Target, an RT0821/Lpp0805 family surface protein from Niveibacterium: MQVRRFTYMCALGLVLGAQQAAAFNIQFASEVPSAHFSEADRATHEQMLRTLLATAPDGKRMSWDNPGTRSGGAAVARRTTAQQGKRCRDVQIKTYFRALKADNTMRACQGEDGNWTLAN

Starting design, a 66-residue minibinder: VPNSPRIYSEDGLNTPRAAAVYVYHFYSGDEAAVRRELEKYARRSPTGDVEEFIAAYRRLLEEVAQ

Predicted structure:
């Protein structure tokens, strides 16, 4: 039995930056690839990350690309552990936009709502 | 509307472009590893055409260098 979440009812009249609180925050300068992603490319990158963190075993990789924008990304999760009752994973994230490239590793933990947020 | 963003899992790397993107991210800088991985994915592809996979990788390198 699939439980359908109807969170869309709460979002119907308000489009404030809930994505800012629930997704990865970008702290980098404008020379990083993700700062240049189109709306569609950013959505694809975030979907890949959500799928990877939620479903991929440690060491299993995912990627995406868009030849039309010369953009792409890839990720792999490692070191899945329980921390204070939360499932936490290291995630290595690679991106490119044209000739710009980045490779960052960060730790993310899954909240009770199923969303992933950055940890220290 | 030629290309939209596309997501690949490791299990779905049986097309030249998908393999090229994957290999670019994880093996670039190691020419022997790049060739080995492209050959692996080509063998699993419908055509088995290694040169098609190598050509896709080279095109990706040209794209990102622009």
């Amino acid at each position: 039995m699939q439980v359908r979440r109807f969170t869309y009812m709460c979002a119907l009249g308000l489009v404030l930056g809930a994505q800012q609180a629930a997704a990865f925050n970008i702290q980098f300068a404008s020379e990083v690839p993700s700062a240049h992603f189109s709306e569609a490319d950013r959505a694809t990158h975030e979907q890949m990350l959500r799928t990877l963190l939620a479903t991929a075993p440690d060491g299993k990789r995912m990627s995406w690309d868009n030849p039309g924008t010369r953009s792409g990304g890839a990720a792999v999760a490692r070191r899945t552990t329980a921390q204070q009752g939360k499932r936490c994973r290291d995630v290595q994230i690679k991106t490119y936009f044209r000739a710009l490239k980045a490779d960052n590793t960060m730790r993310a933990c899954q909240g009770e709502d199923g969303n992933w947020t950055l940890a220290n | 509307v030629p290309n939209s963003p596309r997501i690949y899992s490791e299990d779905g790397l049986n097309t030249p472009r998908a393999a090229a993107v994957y290999v670019y991210h994880f093996y670039s800088g190691d020419e022997a590893a790049v060739r080995r991985e492209l050959e692996k994915y080509a063998r699993r592809s419908p055509t088995g055409d290694v040169e098609e996979f190598i050509a896709a990788y080279r095109r990706l390198l040209e794209e990102v260098a622009q």

The binder's short strand pairs with the target strand around S63 and D65, with binder P5 and I7 reaching a neighbouring target helix. The binder's second helix lies across target R61, G73, A74, K94 and Y96, and its tail meets target R98 and A99.

Every structure and binding outcome here is a computed prediction, not a measurement. Each trial makes replacements in the best binder so far, called the parent sequence, and is compared with it.

## Trial 1: S28D

Is predicted binding lower or higher after S28D? Higher. In the loop after the second helix, binder S28 only brushes target K101, whereas aspartate forms a salt bridge with it. The paired charges probably explain the gain, and D28 joins the parent sequence.

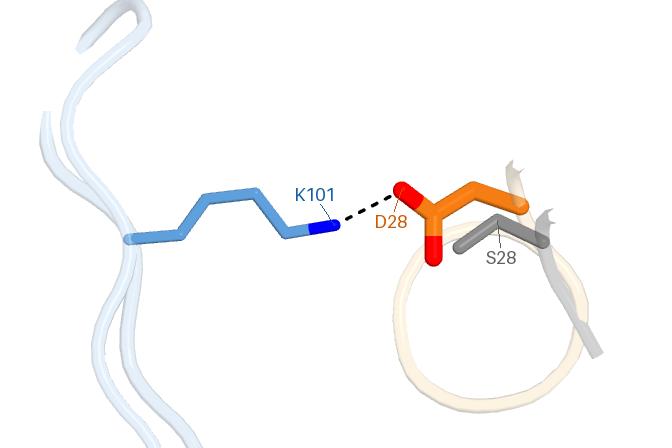
S28D beside target K101, with the old side chain in gray, the new one in orange and target residues in blue. In every panel, a dashed line is a polar contact in that particular model; the text follows the consensus of the predictions, so the two can differ.

## Trial 2: Q66F

Does Q66F strengthen or weaken the modelled complex? It weakens it. The binder's last residue, Q66, makes a backbone hydrogen bond to target R70. Phenylalanine loses that bond and merely grazes target R70, R98 and A99, so its ring seems to offer little in return. Q66 stays.

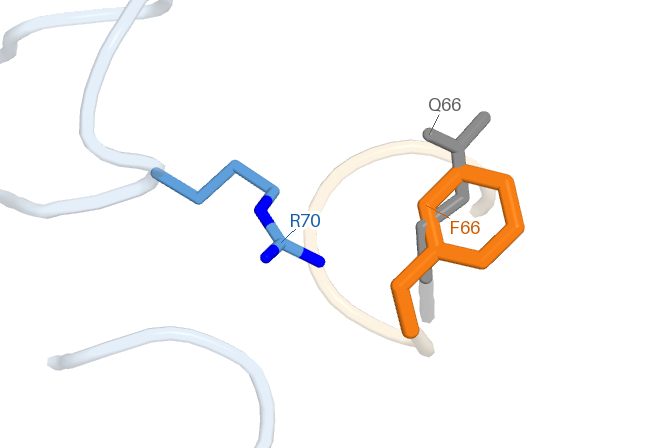
Q66F with target R70.

## Trial 3: Y8F/D28A

Would Y8F/D28A hurt the binder's predicted grip? Yes, severely, and no reliable bound arrangement emerges. In the parent sequence, strand residue Y8 pairs with target S63 and hydrogen-bonds to target D65, while D28 bridges to target K101. The replacements remove both a hydroxyl and a charge, and either loss could matter. Neither is kept.

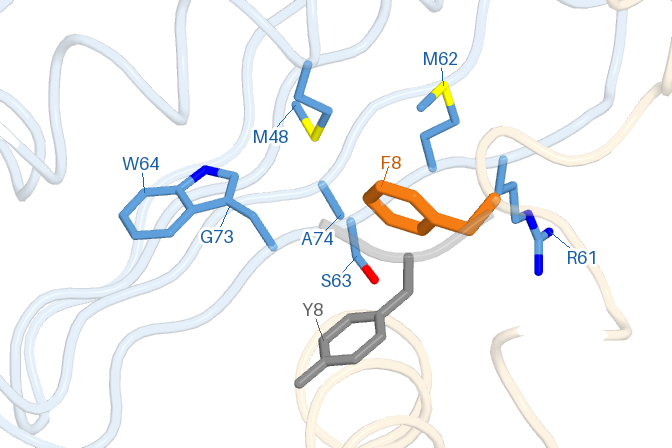
Y8F, with the variant laid onto the parent's pose, among target M48, R61, M62, S63 and W64.

## Trial 4: Y24D

Is the computed effect of Y24D on affinity positive, negative or null? Negative. From the second helix, binder Y24 rests against target Y96 and K101. Aspartate gives up Y96 and hardly reaches K101, despite its opposite charge. This patch appears to favor a large, nonpolar surface, and Y24 is retained.

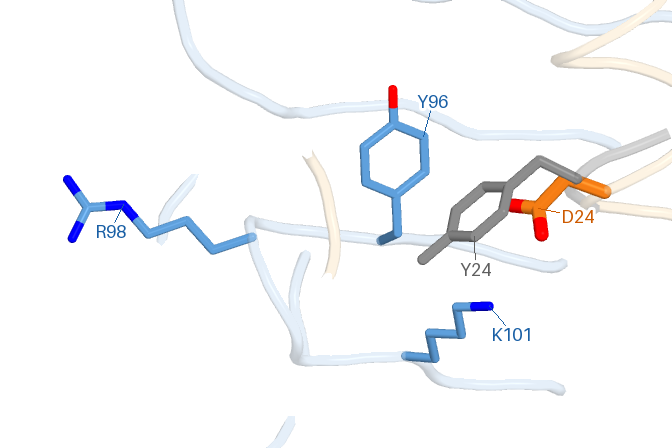
Y24D with target Y96, R98 and K101.

## Trial 5: S4K

Could S4K give the binder a tighter hold? Yes, a tighter hold is predicted. Position 4 lies in the binder's opening loop, where serine and lysine alike only skim target D65 and N66. The contacts do not explain the gain, but K4 is carried forward.

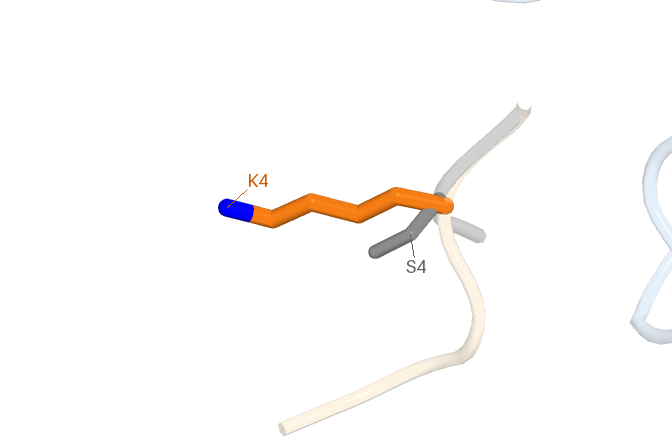
S4K, with no target residue close enough to be drawn.

## Trial 6: E10N/V64I

Would E10N/V64I disrupt binding? Yes, predicted binding is badly disrupted, with no dependable model of the complex. Binder E10, in the first helix, lies against target K60 and hydrogen-bonds to the backbone of R61. Binder V64, in the last helix, touches target Y96. Losing an acid beside basic residues may hurt, as may the added bulk at 64, but the effects cannot be separated. Both replacements are dropped.

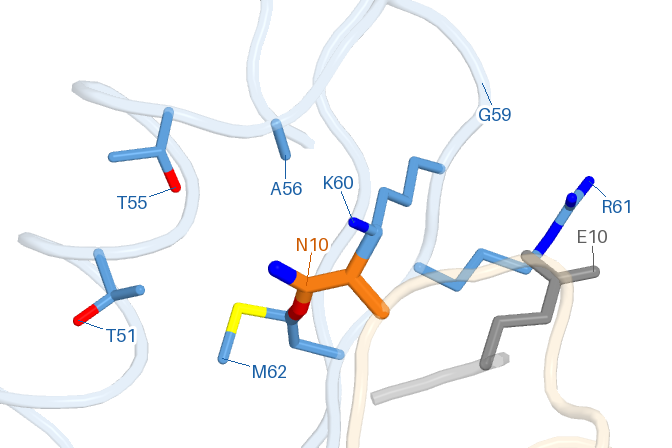
E10N near target G59, K60, R61 and M62.

## Trial 7: Y24M/H25L

Is binding expected to be lower or higher after Y24M/H25L? Higher. Binder M24 preserves the contacts with target Y96 and K101. Next door, L25 gives up histidine's hydrogen bond to the target G73 backbone but nestles against G73, A74, K94, T95 and Y96. A nonpolar side chain may suit this surface better, although the credit belongs to the pair. Both enter the parent sequence.

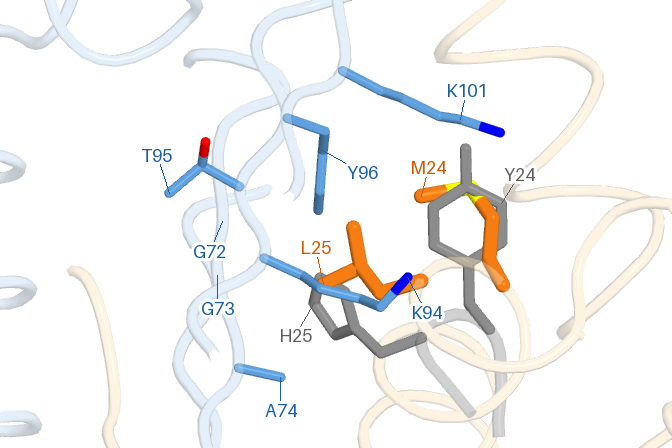
Y24M/H25L against target G73, A74, K94, T95, Y96 and K101.

## Trial 8: I54Y/V64A

Does I54Y/V64A strengthen or weaken the predicted complex? It weakens it. Both positions are in the binder's last helix, and 54 has no consistent target contact either way. A64 keeps the backbone bond to target A99 but loses valine's contacts with Y96 and R98. That lost packing is a plausible cause, though Y54 could also disturb the binder's fold. The parent sequence stands.

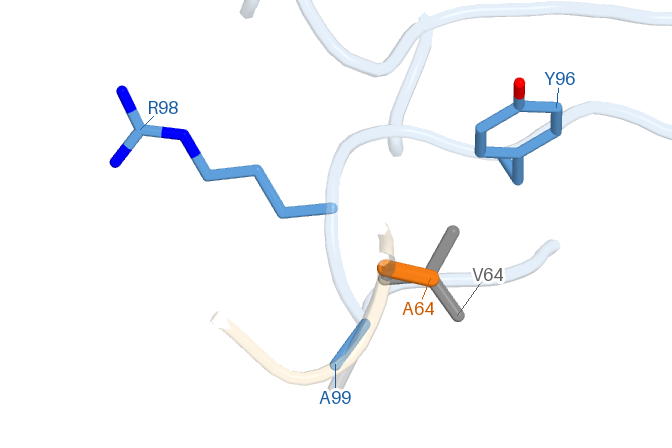
V64A with target Y96, R98 and A99.

## Trial 9: N3D/Y41F

Would N3D/Y41F hurt the binder's grip? No, it is predicted to improve it. Loop position 3 only grazes target N66, before and after. In the binder's third helix, Y41 hydrogen-bonds to target R61, whereas F41 leans against it. An aromatic ring can sit well on arginine without a hydroxyl, but neither replacement is tested alone. Both are kept.

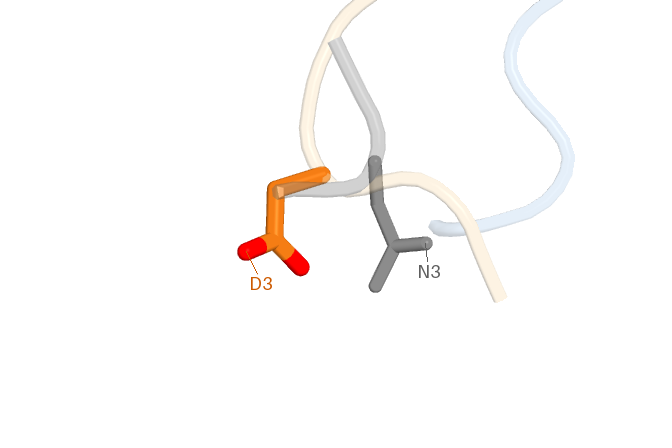
N3D, with no target residue near enough to appear.

## Trial 10: P2T/L25Q

Is the effect of P2T/L25Q on predicted affinity positive, negative or null? Strongly negative. T2, in the binder's opening loop, adds only glancing contacts with target N66 and G68. Q25 loses leucine's contacts with target G73 and T95, and binder E10 loses a salt bridge to target R61. A polar amide probably fits the site at 25 poorly, though removing the proline may contribute. Neither is adopted.

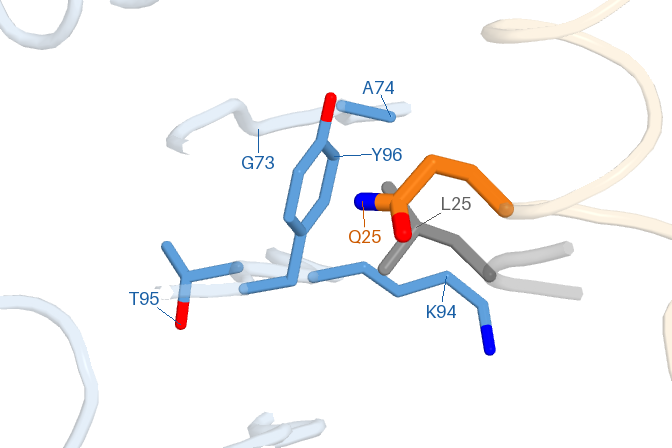
L25Q among target G73, A74, K94, T95 and Y96.

## Trial 11: F26Y/Q66T

Could F26Y/Q66T give a tighter hold? No, the modelled hold is looser. At the end of the binder's second helix, Y26 keeps phenylalanine's contacts with target A74 and K94 but not Q92. T66 loses the backbone bond to target R70, as F66 does, making the tail a reasonable but unproven suspect. The parent sequence is unchanged.

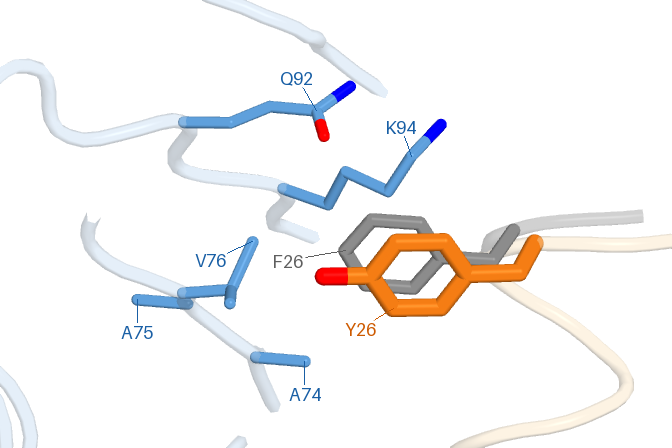
F26Y near target A74, Q92 and K94.

## Trial 12: V64L

Would V64L disrupt binding? Yes, it is predicted to weaken it. Leucine retains valine's contacts with target Y96, R98 and A99 and even adds R70, so the local contacts do not explain the decline. Elsewhere, binder E10 loses its salt bridge to target R61, which may mean the larger side chain shifts the binder. V64 stays.

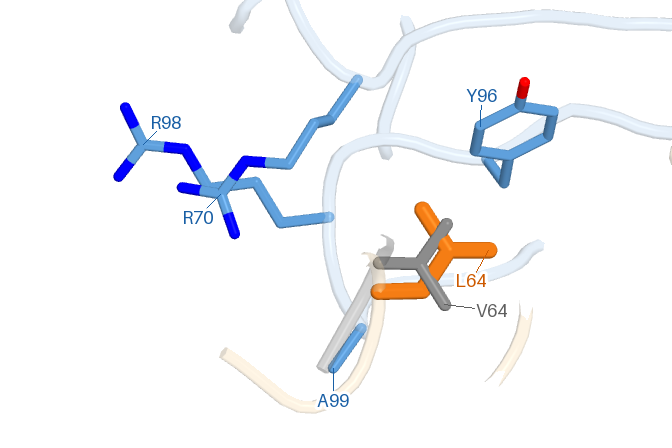
V64L with target R70, Y96, R98 and A99.

## Trial 13: R6M

Is computed binding lower or higher after R6M? Much lower. On the binder's strand, R6 pairs with target D65 through the backbone, forms a salt bridge with it and lies against P67. Methionine keeps only the backbone bond, and binder P5 slips from target A40. Arginine's charge and reach seem to secure this end of the interface, so R6 remains.

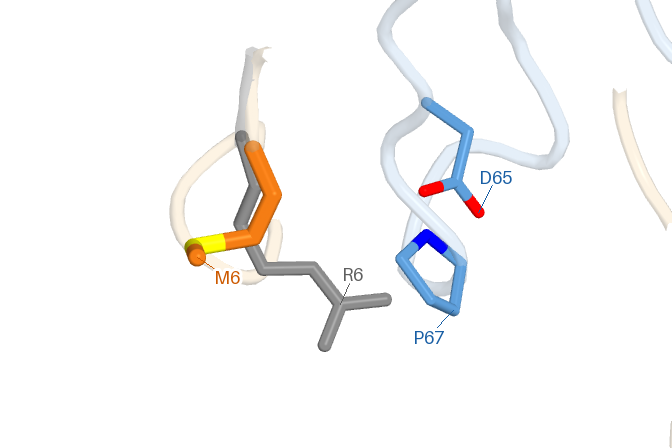
R6M beside target D65 and P67.

## Trial 14: P5R/E63W

Does P5R/E63W strengthen or weaken the predicted complex? It weakens it greatly, leaving the binder's placement uncertain. In the parent sequence, P5 tucks among target A40, T44, W64 and N66, and E63, in the last helix, touches target P67 and R70. Arginine may overfill the proline's niche, and tryptophan removes an acid beside R70. Either could be responsible, and both are discarded.

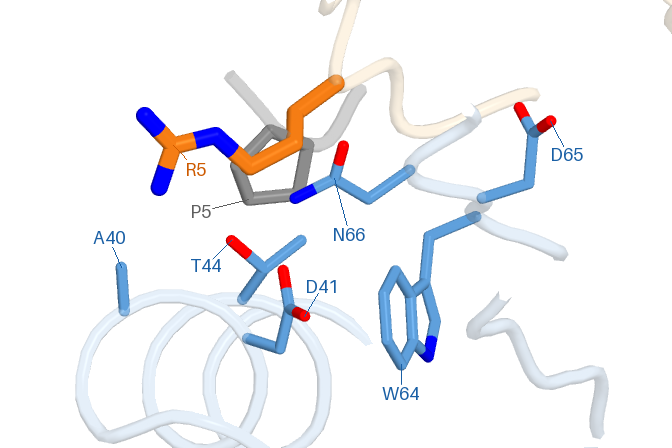
P5R among target A40, T44, W64 and N66.

## Trial 15: M24F/F26N

Would M24F/F26N hurt the binder's grip? No, the prediction improves. Binder F24 keeps methionine's contacts with target Y96 and K101, now with an aromatic ring. N26 gives up target A74 and Q92 but gains a hydrogen bond to K94, while binder L25 loses its backbone bond to that lysine. The ring, the amide or both may help, and the pair is carried forward.

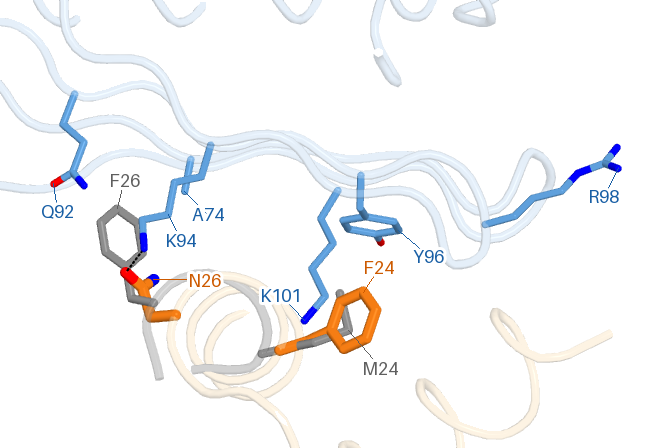
M24F/F26N with target A74, Q92, K94, Y96 and K101.

## Trial 16: L25H

Is the expected effect of L25H on affinity positive, negative or null? Strongly negative. Restoring the binder's original histidine preserves contact with target G73, A74, K94, T95 and Y96, so the contacts alone say little. Leucine's shape and nonpolar character probably fit better, which suggests it also contributes to the gain in trial 7. L25 stays.

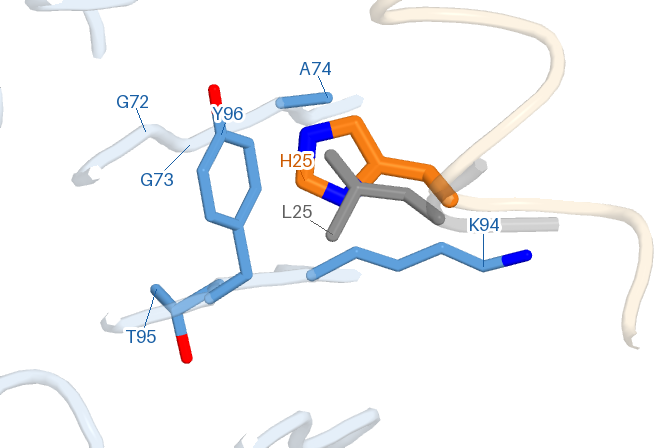
L25H against target G73, A74, K94, T95 and Y96.

## Trial 17: K4E/F24Q

Could K4E/F24Q tighten the binder's hold? No, a far looser hold is predicted. Binder E4 remains at the fringe, but brings negative charge near target D65. Q24 scarcely meets target Y96 and K101, and binder E10 and L13 lose interactions with target R61. The lost packing at 24 echoes Y24D, though the charge reversal may share the blame. Neither is kept.

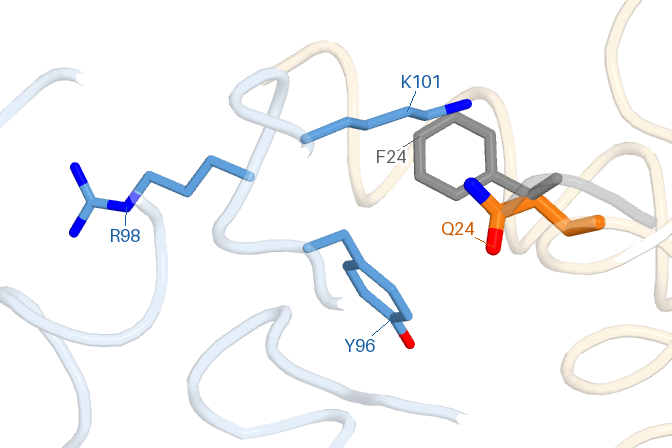
F24Q with target Y96, R98 and K101.

## Trial 18: Y22R/L25Q

Would Y22R/L25Q disrupt binding? Yes, severely in the prediction. Binder Y22, in the second helix, hydrogen-bonds to target R61, whereas R22 sets a like charge beside it. Q25 gains a hydrogen bond to R61 but retains only Y96 from leucine's site. Repulsion and lost packing may both count, and the parent sequence stands.

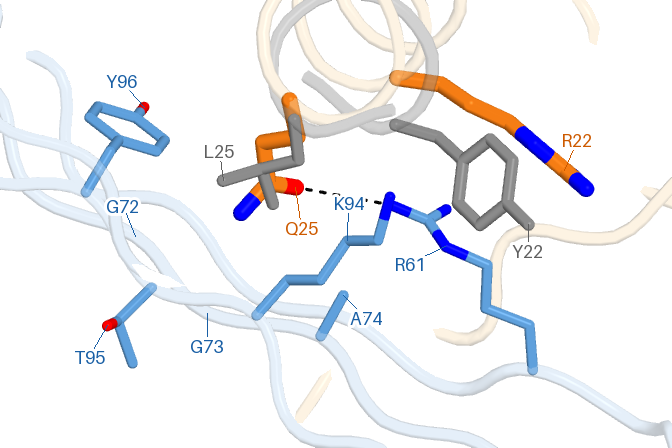
Y22R/L25Q near target R61, G73, A74, K94 and Y96.

## What this target wants

The best design comes from trial 15 and is predicted to bind far better than the start, with a confidently modelled interface. It carries N3D/S4K/Y24F/H25L/F26N/S28D/Y41F.

Final sequence: VPDKPRIYSEDGLNTPRAAAVYVFLNYDGDEAAVRRELEKFARRSPTGDVEEFIAAYRRLLEEVAQ

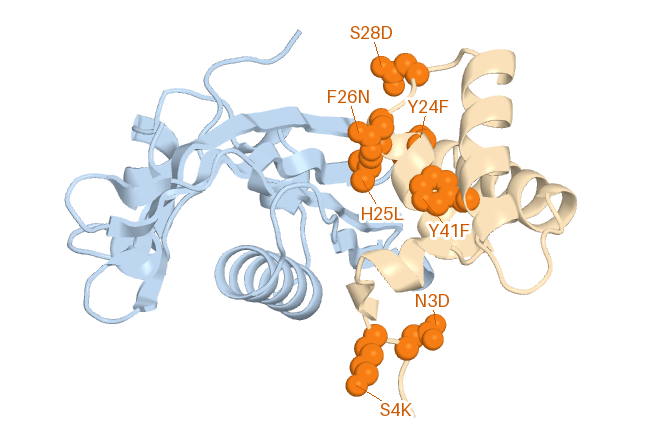
The final complex, with the target in pale blue, the binder in pale orange and side chains that differ from the start as orange spheres.

The predictions favor a binder strand paired with target S63 and D65, with arginine at 6 and Y8 beside D65, and P5 and I7 against the target helix. Around target R61, they favor keeping the acidic E10 and the aromatic Y22 and F41, although these positions are only changed in pairs.

On the second helix, the clearest preferences are leucine at 25 and a large, mostly nonpolar residue at 24 against target Y96 and K101. Asparagine at 26 offers a hydrogen bond to target K94. Aspartate at 28 and lysine at 4 each help in the models, though neither makes a firm contact in the final complex. At the tail, valine at 64 and glutamine at 66 fare best among the residues tried.

The predictions argue against removing the charge at 6, putting aspartate or glutamine at 24 or histidine or glutamine at 25, resizing V64, and, less certainly, placing arginine at 22 beside target R61.